# Mutating a nanobody against a DUF6086 family protein

The starting design was a 116-residue nanobody, modelled against a mostly helical face of a DUF6086 family protein from Actinomycetes. No binding was measured; all structures and outcomes here are computed predictions.

Target sequence, possibly a single domain of the protein: MSQYYEMDGETLWNPATGVSRLFLRQVADFEAELGLPSGIGPMTGDESELDAVAFGAFVKALSAWYQGLHHPVLRALSEGFVVAVLALADRAGTAWGEDVSDPQLRERVPELLRSMAR

Starting nanobody: QVQLVESGGGLVQPRGSLRLSCAASGFTDPIVFMSWYRQAPGKEREMVSTIFFKDGGTNYSDSVKGRFTISRDNAKNTVYLHMNSLKPEDTAVYYCNALTRKLNPWGQGTQVTVSS

Backbone model:
């Protein structure tokens, strides 16, 4: 029915299982694209544990990568996932503001956070 | 013992040019990217430019696009920031930053001053 994304004993996000499965497939795709583990653990008992150090590196790499994209179709395919990861970072207390100057990302993160169940 | 050592900062006139260098040493994991950030007095630190080591992909903040170029010397693990058409607004401490799977170290910074 739903799954949990957690870090250090705190629930960051509690999506429906369908949303969660799509997100995790995208996580795997972007891990491959960036050549980095995400720090977002596999589902065990409907819970994913986030590793703060690895997730912080992933957030930094993903945001730098996205802001360097000039290909409009690639930006369109990537934007939703990037916004979701930044929203998760914001809840985790992972600093992202000094790394992200793109105004659309800064606008969309708070918008998505209003729809992300805890 | 990872180290990032910046050099090349200084005093320059408006519309002048300057080249910053960042030498990386002691890294055992592959570097994902290296970046330049800057911090002007009373302002938050901001990203200036990044170069990815995998494919050489680059990005630039809007404030420097077309004026600054980031490049890398593959043989030396050294990254450069070529700054052209400098403006007083570019006055800041410039920091080198690197990312690996495990580490995100910073250099000590180098001062760039563009005087009118």
């Amino acid at each position: 029915m739903s799954q949990y994304y957690e870090m250090d004993g705190e629930t960051l996000w509690n999506p429906a299982t369908g949303v969660s499965r799509l997100f995790l497939r995208q996580v795997a795709d972007f891990e491959a694209e960036l050549g980095l583990p995400s720090g977002i653990g596999p589902m065990t008992g409907d819970e994913s544990e986030l590793d703060a150090v690895a997730f912080g590196a992933f957030v930094k790499a993903l945001s730098a990568w996205y802001q360097g994209l000039h290909h409009p179709v690639l930006r369109a395919l990537s934007e939703g996932f990037v916004v979701a990861v930044l929203a998760l970072a914001d809840r985790a207390g992972t600093a992202w503001g000094e790394d992200v100057s793109d105004p659309q990302l800064r606008e969309r993160v708070p918008e998505l956070l209003r729809s992300m169940a805890r | 013992q990872v180290q990032l050592v910046e050099s090349g900062g200084g005093l320059v006139q408006p519309r002048g040019s300057l080249r910053l260098s960042c030498a990386a040493s002691g890294f055992t994991d592959p570097i994902v990217f290296m970046s330049w950030y800057r911090q002007a007095p009373g302002k938050e630190r901001e990203m200036v430019s990044t170069i990815f080591f995998k494919d050489g992909g680059t990005n630039y903040s809007d404030s420097v696009k077309g004026r600054f170029t980031i490049s890398r010397d593959n043989a030396k693990n050294t990254v450069y920031l070529h700054m052209n058409s400098l403006k007083p607004e570019d006055t800041a401490v410039y920091y080198c930053n690197a990312l690996t799977r495990k580490l995100n170290p910073w250099g000590q910074g180098t001062q760039v001053t563009v005087s009118s």

Numbering is sequential along each chain and follows no antibody scheme. Mutations always refer to the binder.

The nanobody sat along an alanine-rich target helix. In CDR1, F33 lay against target K60, A61 and A64, and V32 against the target's loop residue L36. In CDR2, F52 covered target A64 and W65, while N59 hydrogen-bonded to the backbone of A64 and touched G68.

From CDR3, L99 rested on target A57 and A61, R101 lay along L36 and P37, and N104 hydrogen-bonded to K60. The framework added a hydrogen bond from Y37 to target D99 and a salt bridge from R45 to target E98. Each round mutated the working design, the best one so far.

## Round 1: F33Y+N59F+N97W

Introducing F33Y+N59F+N97W sharply lowered predicted affinity. No reliable pose emerged. All three mutations added bulk near the target helix: a hydroxyl on the ring facing A61 and A64, a phenyl in place of the amide bonded to A64, and an indole where binder N97 had grazed K60. Crowding was plausible, but its source could not be singled out.

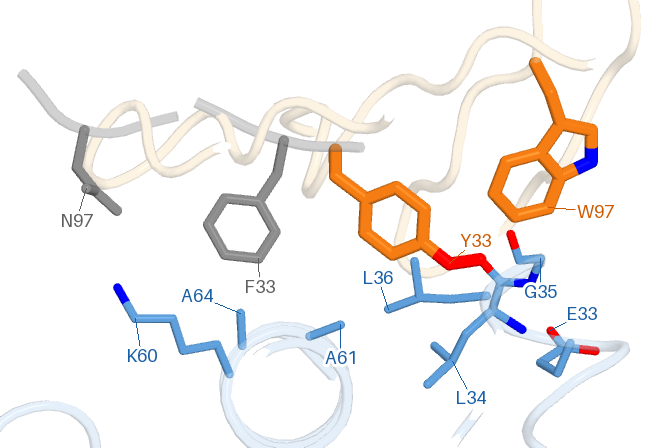
F33Y and N97W near target L36, K60, A61 and A64, with old side chains gray, new ones orange and target residues blue. Throughout, dashed lines are the polar contacts of just the one model drawn; the discussion ignores those that don't recur across predictions.

## Round 2: T58S+L99W+R101V

With T58S+L99W+R101V, expected affinity fell steeply. The model could not place this binder with confidence. T58 in CDR2 had only brushed target G68 and H70, so the CDR3 mutations were likelier causes. Tryptophan needed more room over target A57 and A61, and valine lacked arginine's charge and reach along L36 and P37.

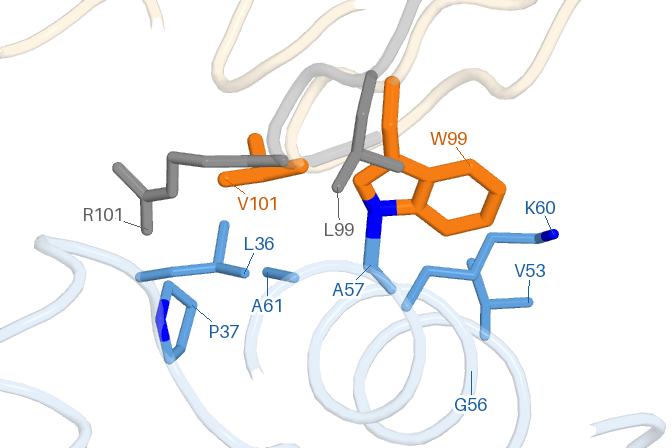
L99W and R101V with target L36, P37, A57, K60 and A61.

## Round 3: V32I+N97I+L99Y

V32I+N97I+L99Y amounted to a downgrade in predicted binding. Binder I32 still touched target L36, and I97 made no lasting contact. Y99 met target A57 and K60 but left A61. CDR2 gained packing on target A61 and A64, while R101 lost L36 and N104 stopped packing on K60. The tyrosine may have unsettled CDR3, though it was not tested alone.

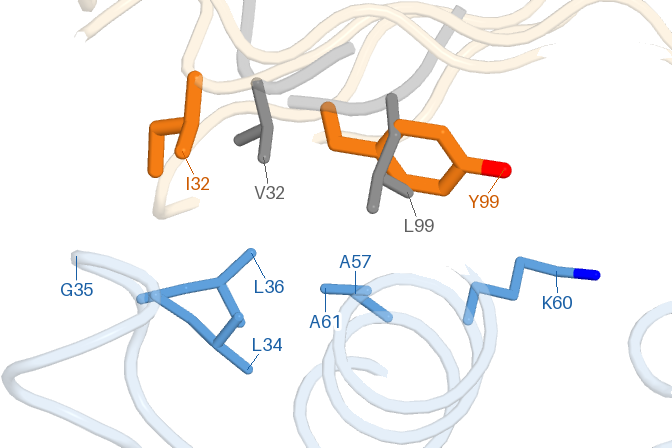
L99Y and V32I with target L36, A57, K60 and A61.

## Round 4: L99W

L99W alone was informative, because it severely impaired modelled binding. No trustworthy pose remained, so this mutation could have accounted for round 2 by itself. Leucine had fitted against the methyl groups of target A57 and A61, where a broad, rigid indole probably could not.

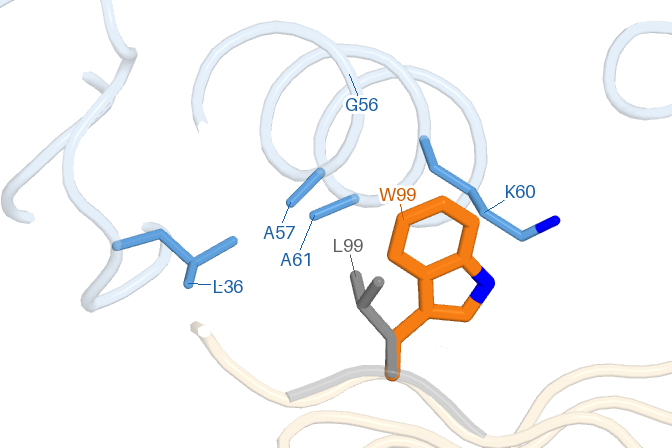
L99W, laid onto the earlier design's pose, with target L36, A57, K60 and A61.

## Round 5: V32I+F33D+R101F

The binder bearing V32I+F33D+R101F fell far short of the working design in predicted binding. Its placement was uncertain. Aspartate put a charge where F33 had covered target A61 and A64, a setting likely to make shedding water costly. Phenylalanine also replaced the flexible, positive side chain beside target L36 and P37. Either could have mattered more than the extra carbon at position 32.

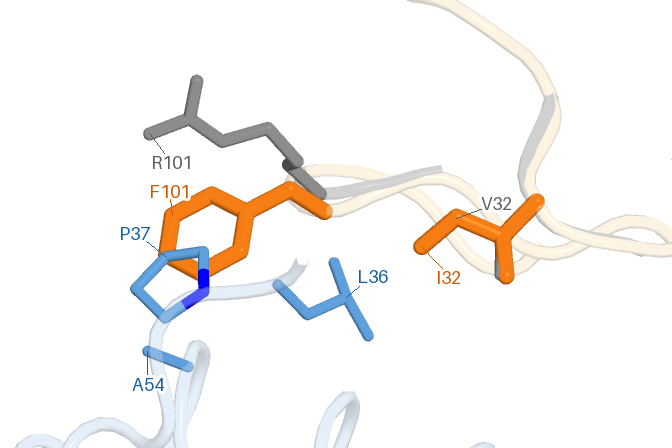
R101F and V32I, laid onto the earlier design's pose, with target L36, P37 and A54.

## Round 6: F33L+K54R

Introducing F33L+K54R greatly raised predicted affinity, and this became the working design. L33 kept only target A61 from the phenylalanine's contacts. In CDR2, K54 had skimmed target A32 and E33, whereas R54 hydrogen-bonded to the backbone of E33. Binder T50 gained target A64, and V32 lost L36.

A smaller hydrophobic residue may have let the helix seat better, and the new hydrogen bond may have helped. The two effects were not separated.

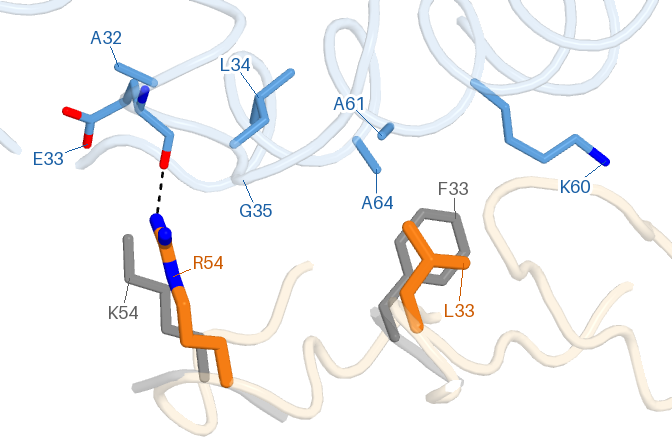
F33L and K54R with target E33, K60, A61 and A64.

## Round 7: N59D+T100I+R101Y

With N59D+T100I+R101Y, expected affinity dropped heavily. No dependable pose was found. Aspartate could not donate a hydrogen bond to the target A64 backbone as asparagine could, and tyrosine removed the positive charge beside L36 and P37. T100 in CDR3 had hardly reached target A57, leaving its part unclear.

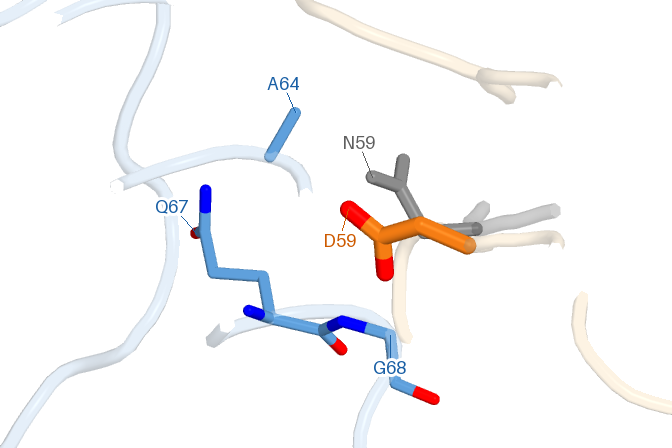
N59D with target A64, Q67 and G68.

## Round 8: G56D+N104Y

G56D+N104Y was a major downgrade in predicted binding. Y104 lay against target G56 and K60, without asparagine's hydrogen bond to K60. The binder's own position 56, in CDR2, made no consistent contact before or after. Replacing that glycine could have strained the loop or brought an unwelcome charge near an acidic target, but the contacts did not settle the cause.

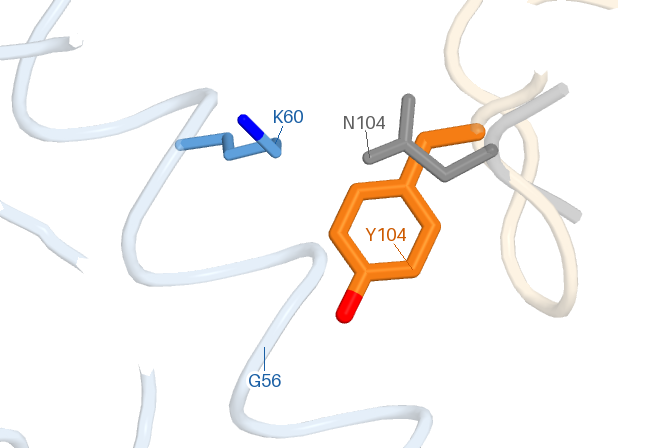
N104Y with target G56 and K60.

## Round 9: G57L+R101K

G57L+R101K was notable for leaving modelled binding about the same. L57 gave CDR2 a hydrophobic contact with target W65 that glycine had lacked, while K101 only grazed L36 and P37. Framework M47 gained target D99, and N104 lost its hydrogen bond to K60. Gains and losses may have cancelled, and neither mutation was kept.

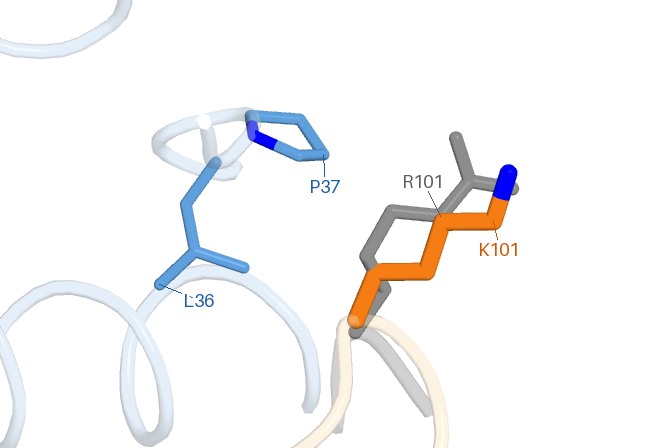
R101K with target L36 and P37.

## Round 10: R54K+G57L+L99M

The binder bearing R54K+G57L+L99M outperformed the working design in predicted binding and replaced it. L57 covered target W65 and G68. M99 kept target A57 and K60 and traded A61 for L36, its flexible, unbranched chain spanning helix and loop. Binder V32 regained L36, and N59 packed on A64.

There were apparent costs. Hydrogen bonds from binder positions 54, 59 and 104 disappeared, R101 left target L36, and R45 approached the like-charged K60. Better nonpolar packing plausibly outweighed these, though no single mutation could take the credit.

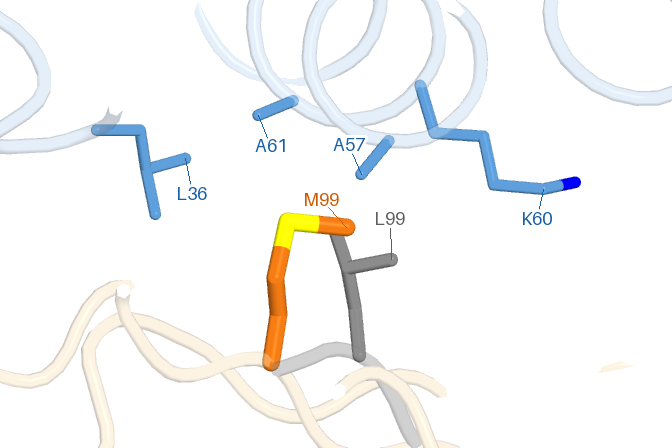
L99M with target L36, A57, K60 and A61.

## Round 11: N59V+R101M

Introducing N59V+R101M lowered predicted affinity by a wide margin. V59 touched the same target residues as asparagine: A64, Q67 and G68. M101 stayed on target P37 but lacked the hydrogen bond that R101 now made to the G35 backbone. Packing was largely preserved, which pointed to the loss of polarity or charge at one or both positions.

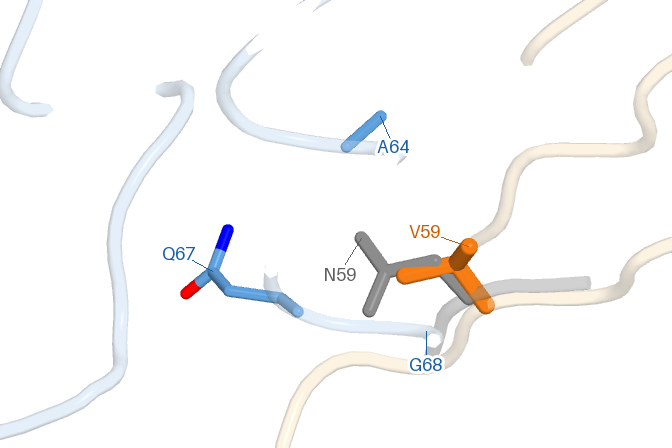
N59V with target A64, Q67 and G68.

## Round 12: L57I+N59L+N104Y

With L57I+N59L+N104Y, expected affinity decreased greatly. I57 kept target G68 but lost W65, perhaps because isoleucine branches closer to the backbone. L59 retained asparagine's neighbours without its polar amide. Y104 reached target V53, A54 and A57, where N104 had only brushed A57 and K60. Binder R101 also lost its hydrogen bond to G35.

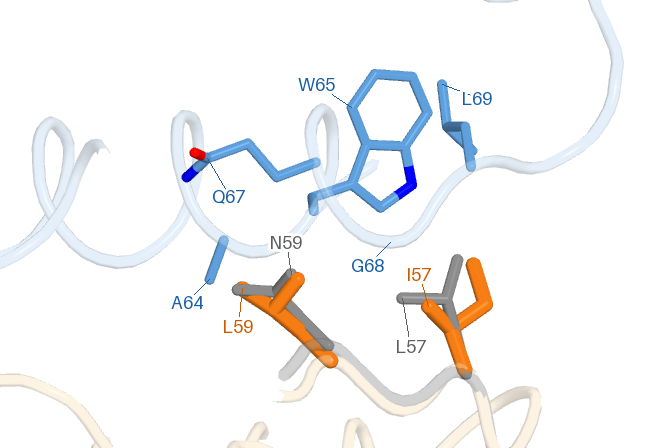
N59L and L57I with target A64, W65, Q67 and G68.

## Round 13: T50N+L57R+N104P

T50N+L57R+N104P was a severe downgrade in predicted binding. The model gave no convincing pose. Asparagine and arginine brought more polar groups to positions that had packed on target A64, W65 and G68, and proline restricted the CDR3 backbone. Any of these could have been responsible.

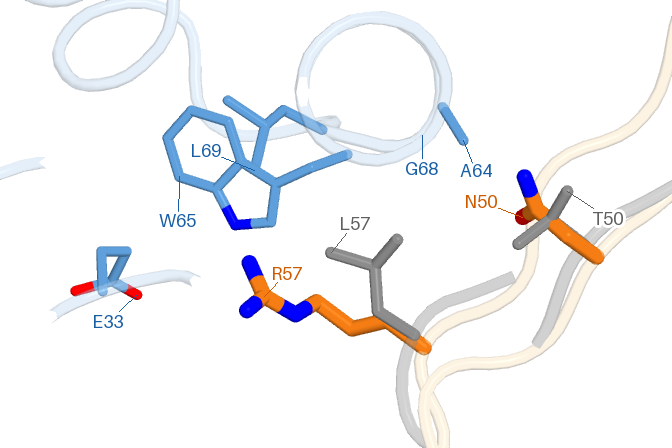
L57R and T50N, laid onto the earlier design's pose, with target A64, W65 and G68.

## Round 14: R101E

R101E deserved a look on its own, because it strongly impaired modelled binding. Glutamate still touched target P37 but could not donate a hydrogen bond to the G35 backbone, and binder N59 lost A64. The reversed charge probably suited neither the loop's carbonyl oxygens nor the acidic target as a whole.

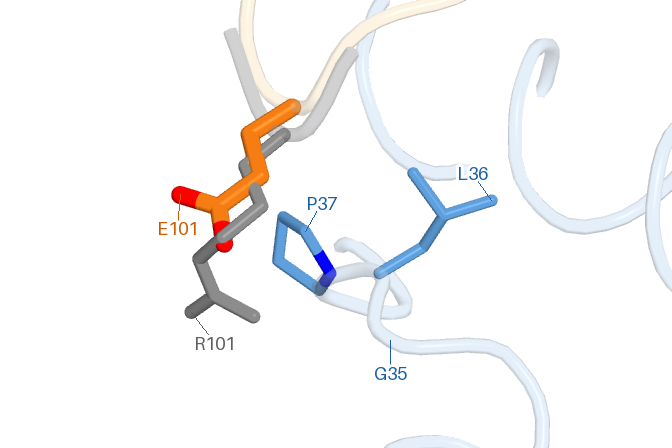
R101E with target G35, L36 and P37.

## Round 15: M99W+R101V

The binder bearing M99W+R101V badly underperformed the working design in predicted binding. It had no reliable pose, echoing round 2. Tryptophan again seemed too bulky for the space by target L36, A57 and K60, and valine removed both the charge and the hydrogen bond to G35.

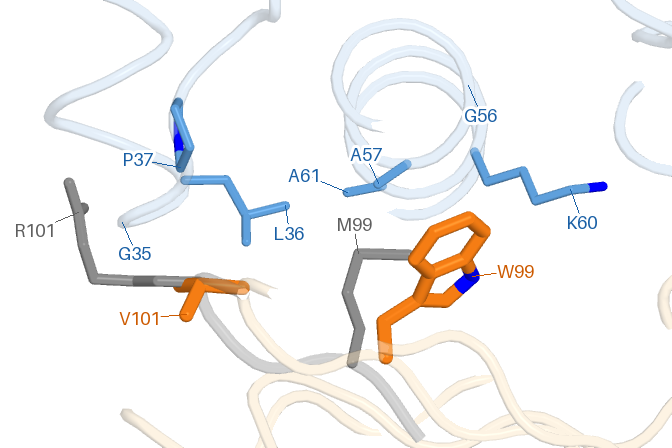
M99W and R101V with target G35, L36, P37, A57 and K60.

## Round 16: V32F+L33Y+M99V

Introducing V32F+L33Y+M99V cut predicted affinity drastically. The binder's position could not be established. Aromatic rings replaced compact side chains facing target L36 and A61, while valine shortened the residue that had spanned L36, A57 and K60. Crowding in CDR1 and a gap beneath CDR3 were both possible.

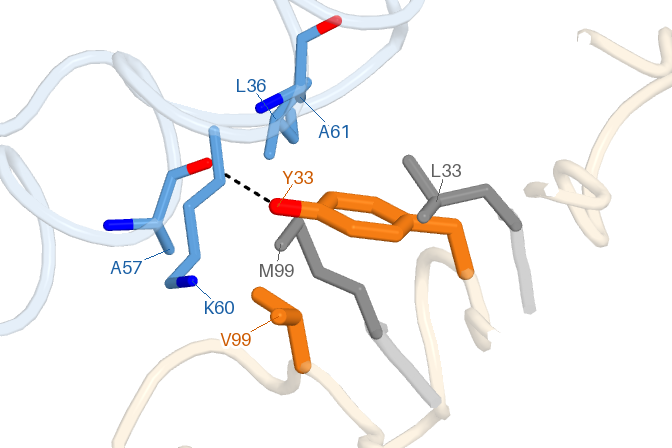
L33Y and M99V with target L36, A57, K60 and A61.

## Round 17: R101K

With R101K, expected affinity stayed roughly level, and arginine was retained. Lysine touched target P37 without the hydrogen bond to G35, so that bond appeared dispensable. Set beside the glutamate result, this suggested that a long, positive side chain mattered more, although no salt bridge from this position was seen.

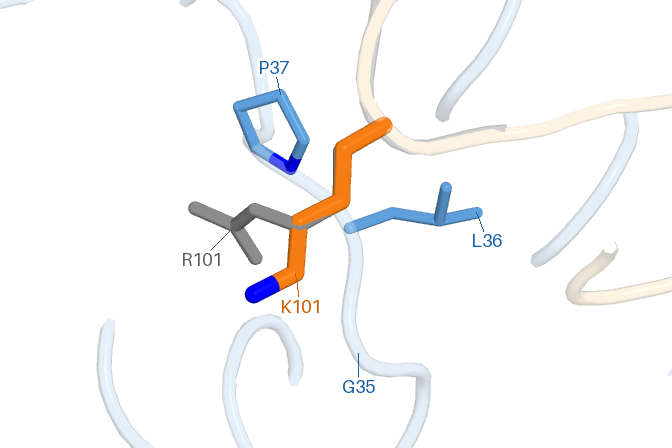
R101K with target G35, L36 and P37.

## Round 18: N104Y

N104Y was an upgrade to predicted binding and joined the working design. Asparagine had scarcely touched target A57 and K60, whereas the tyrosine ring covered V53, A54 and A57, plausibly burying more nonpolar surface.

Round 12 had carried this mutation on the same background, so its loss pointed to L57I, N59L or both. Round 8 was harder to read: it included G56D, and there the tyrosine sat differently and replaced an existing hydrogen bond.

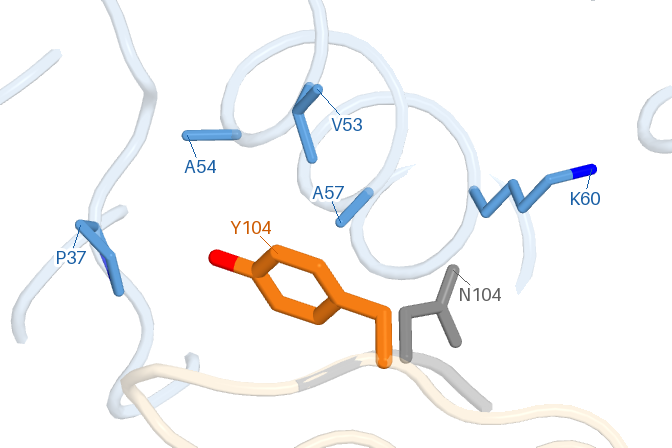
N104Y with target V53, A54, A57 and K60.

## Round 19: M99L+Y104N

The double reversion M99L+Y104N was instructive, because it greatly weakened modelled binding. L99 returned to target A61 and left L36, while N104 touched K60 in place of V53, A54 and A57. Binder L57 also lost G68.

Hydrogen bonds from binder Y37 to K60 and N59 to A64, added F52 packing and relief of the R45 repulsion did not compensate. The drop exceeded the gain of round 18, suggesting that methionine contributed too.

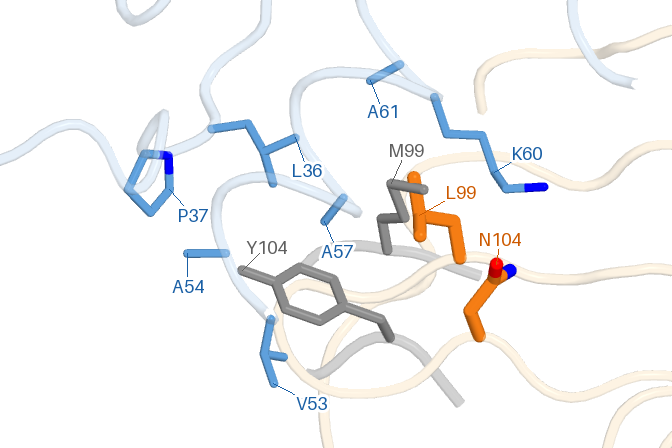
M99L and Y104N with target L36, V53, A54, A57, K60 and A61.

## The final design

The best design overall came from round 18 and differed from the start by F33L+G57L+L99M+N104Y. Its interface was modelled with confidence, and its predicted binding was far better than the starting design's. Position 54 had returned to lysine, which in this model hydrogen-bonded to the target E33 backbone.

Final nanobody: QVQLVESGGGLVQPRGSLRLSCAASGFTDPIVLMSWYRQAPGKEREMVSTIFFKDGLTNYSDSVKGRFTISRDNAKNTVYLHMNSLKPEDTAVYYCNAMTRKLYPWGQGTQVTVSS

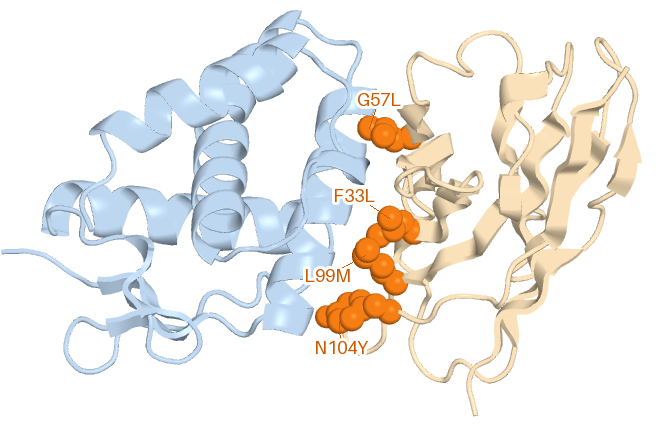
The final complex, with the target pale blue, the binder pale orange and side chains that differ from the start as orange spheres.

## What the target wants from a binder

The predictions favored well-fitted nonpolar cover along the target helix from V53 to G68. On the binder, that meant leucine at 33 over A61, leucine at 57 over W65 and G68, methionine at 99 between L36, A57 and K60, and tyrosine at 104 over V53, A54 and A57. Only the tyrosine's benefit was isolated. Binder V32, T50 and F52 completed the packing on L36, A64 and W65.

Around that surface, the predictions favored arginine or lysine at binder position 101, beside target P37, and keeping asparagine at 59. Framework Y37 and R45, never mutated, paired with target D99 and E98, and M47 made a backbone hydrogen bond to E98.

The clearest things to avoid were tryptophan at 99 and glutamate at 101. Tyrosine or aspartate at 33, uncharged residues at 101 and every replacement of N59 also accompanied large predicted losses, though always alongside other mutations.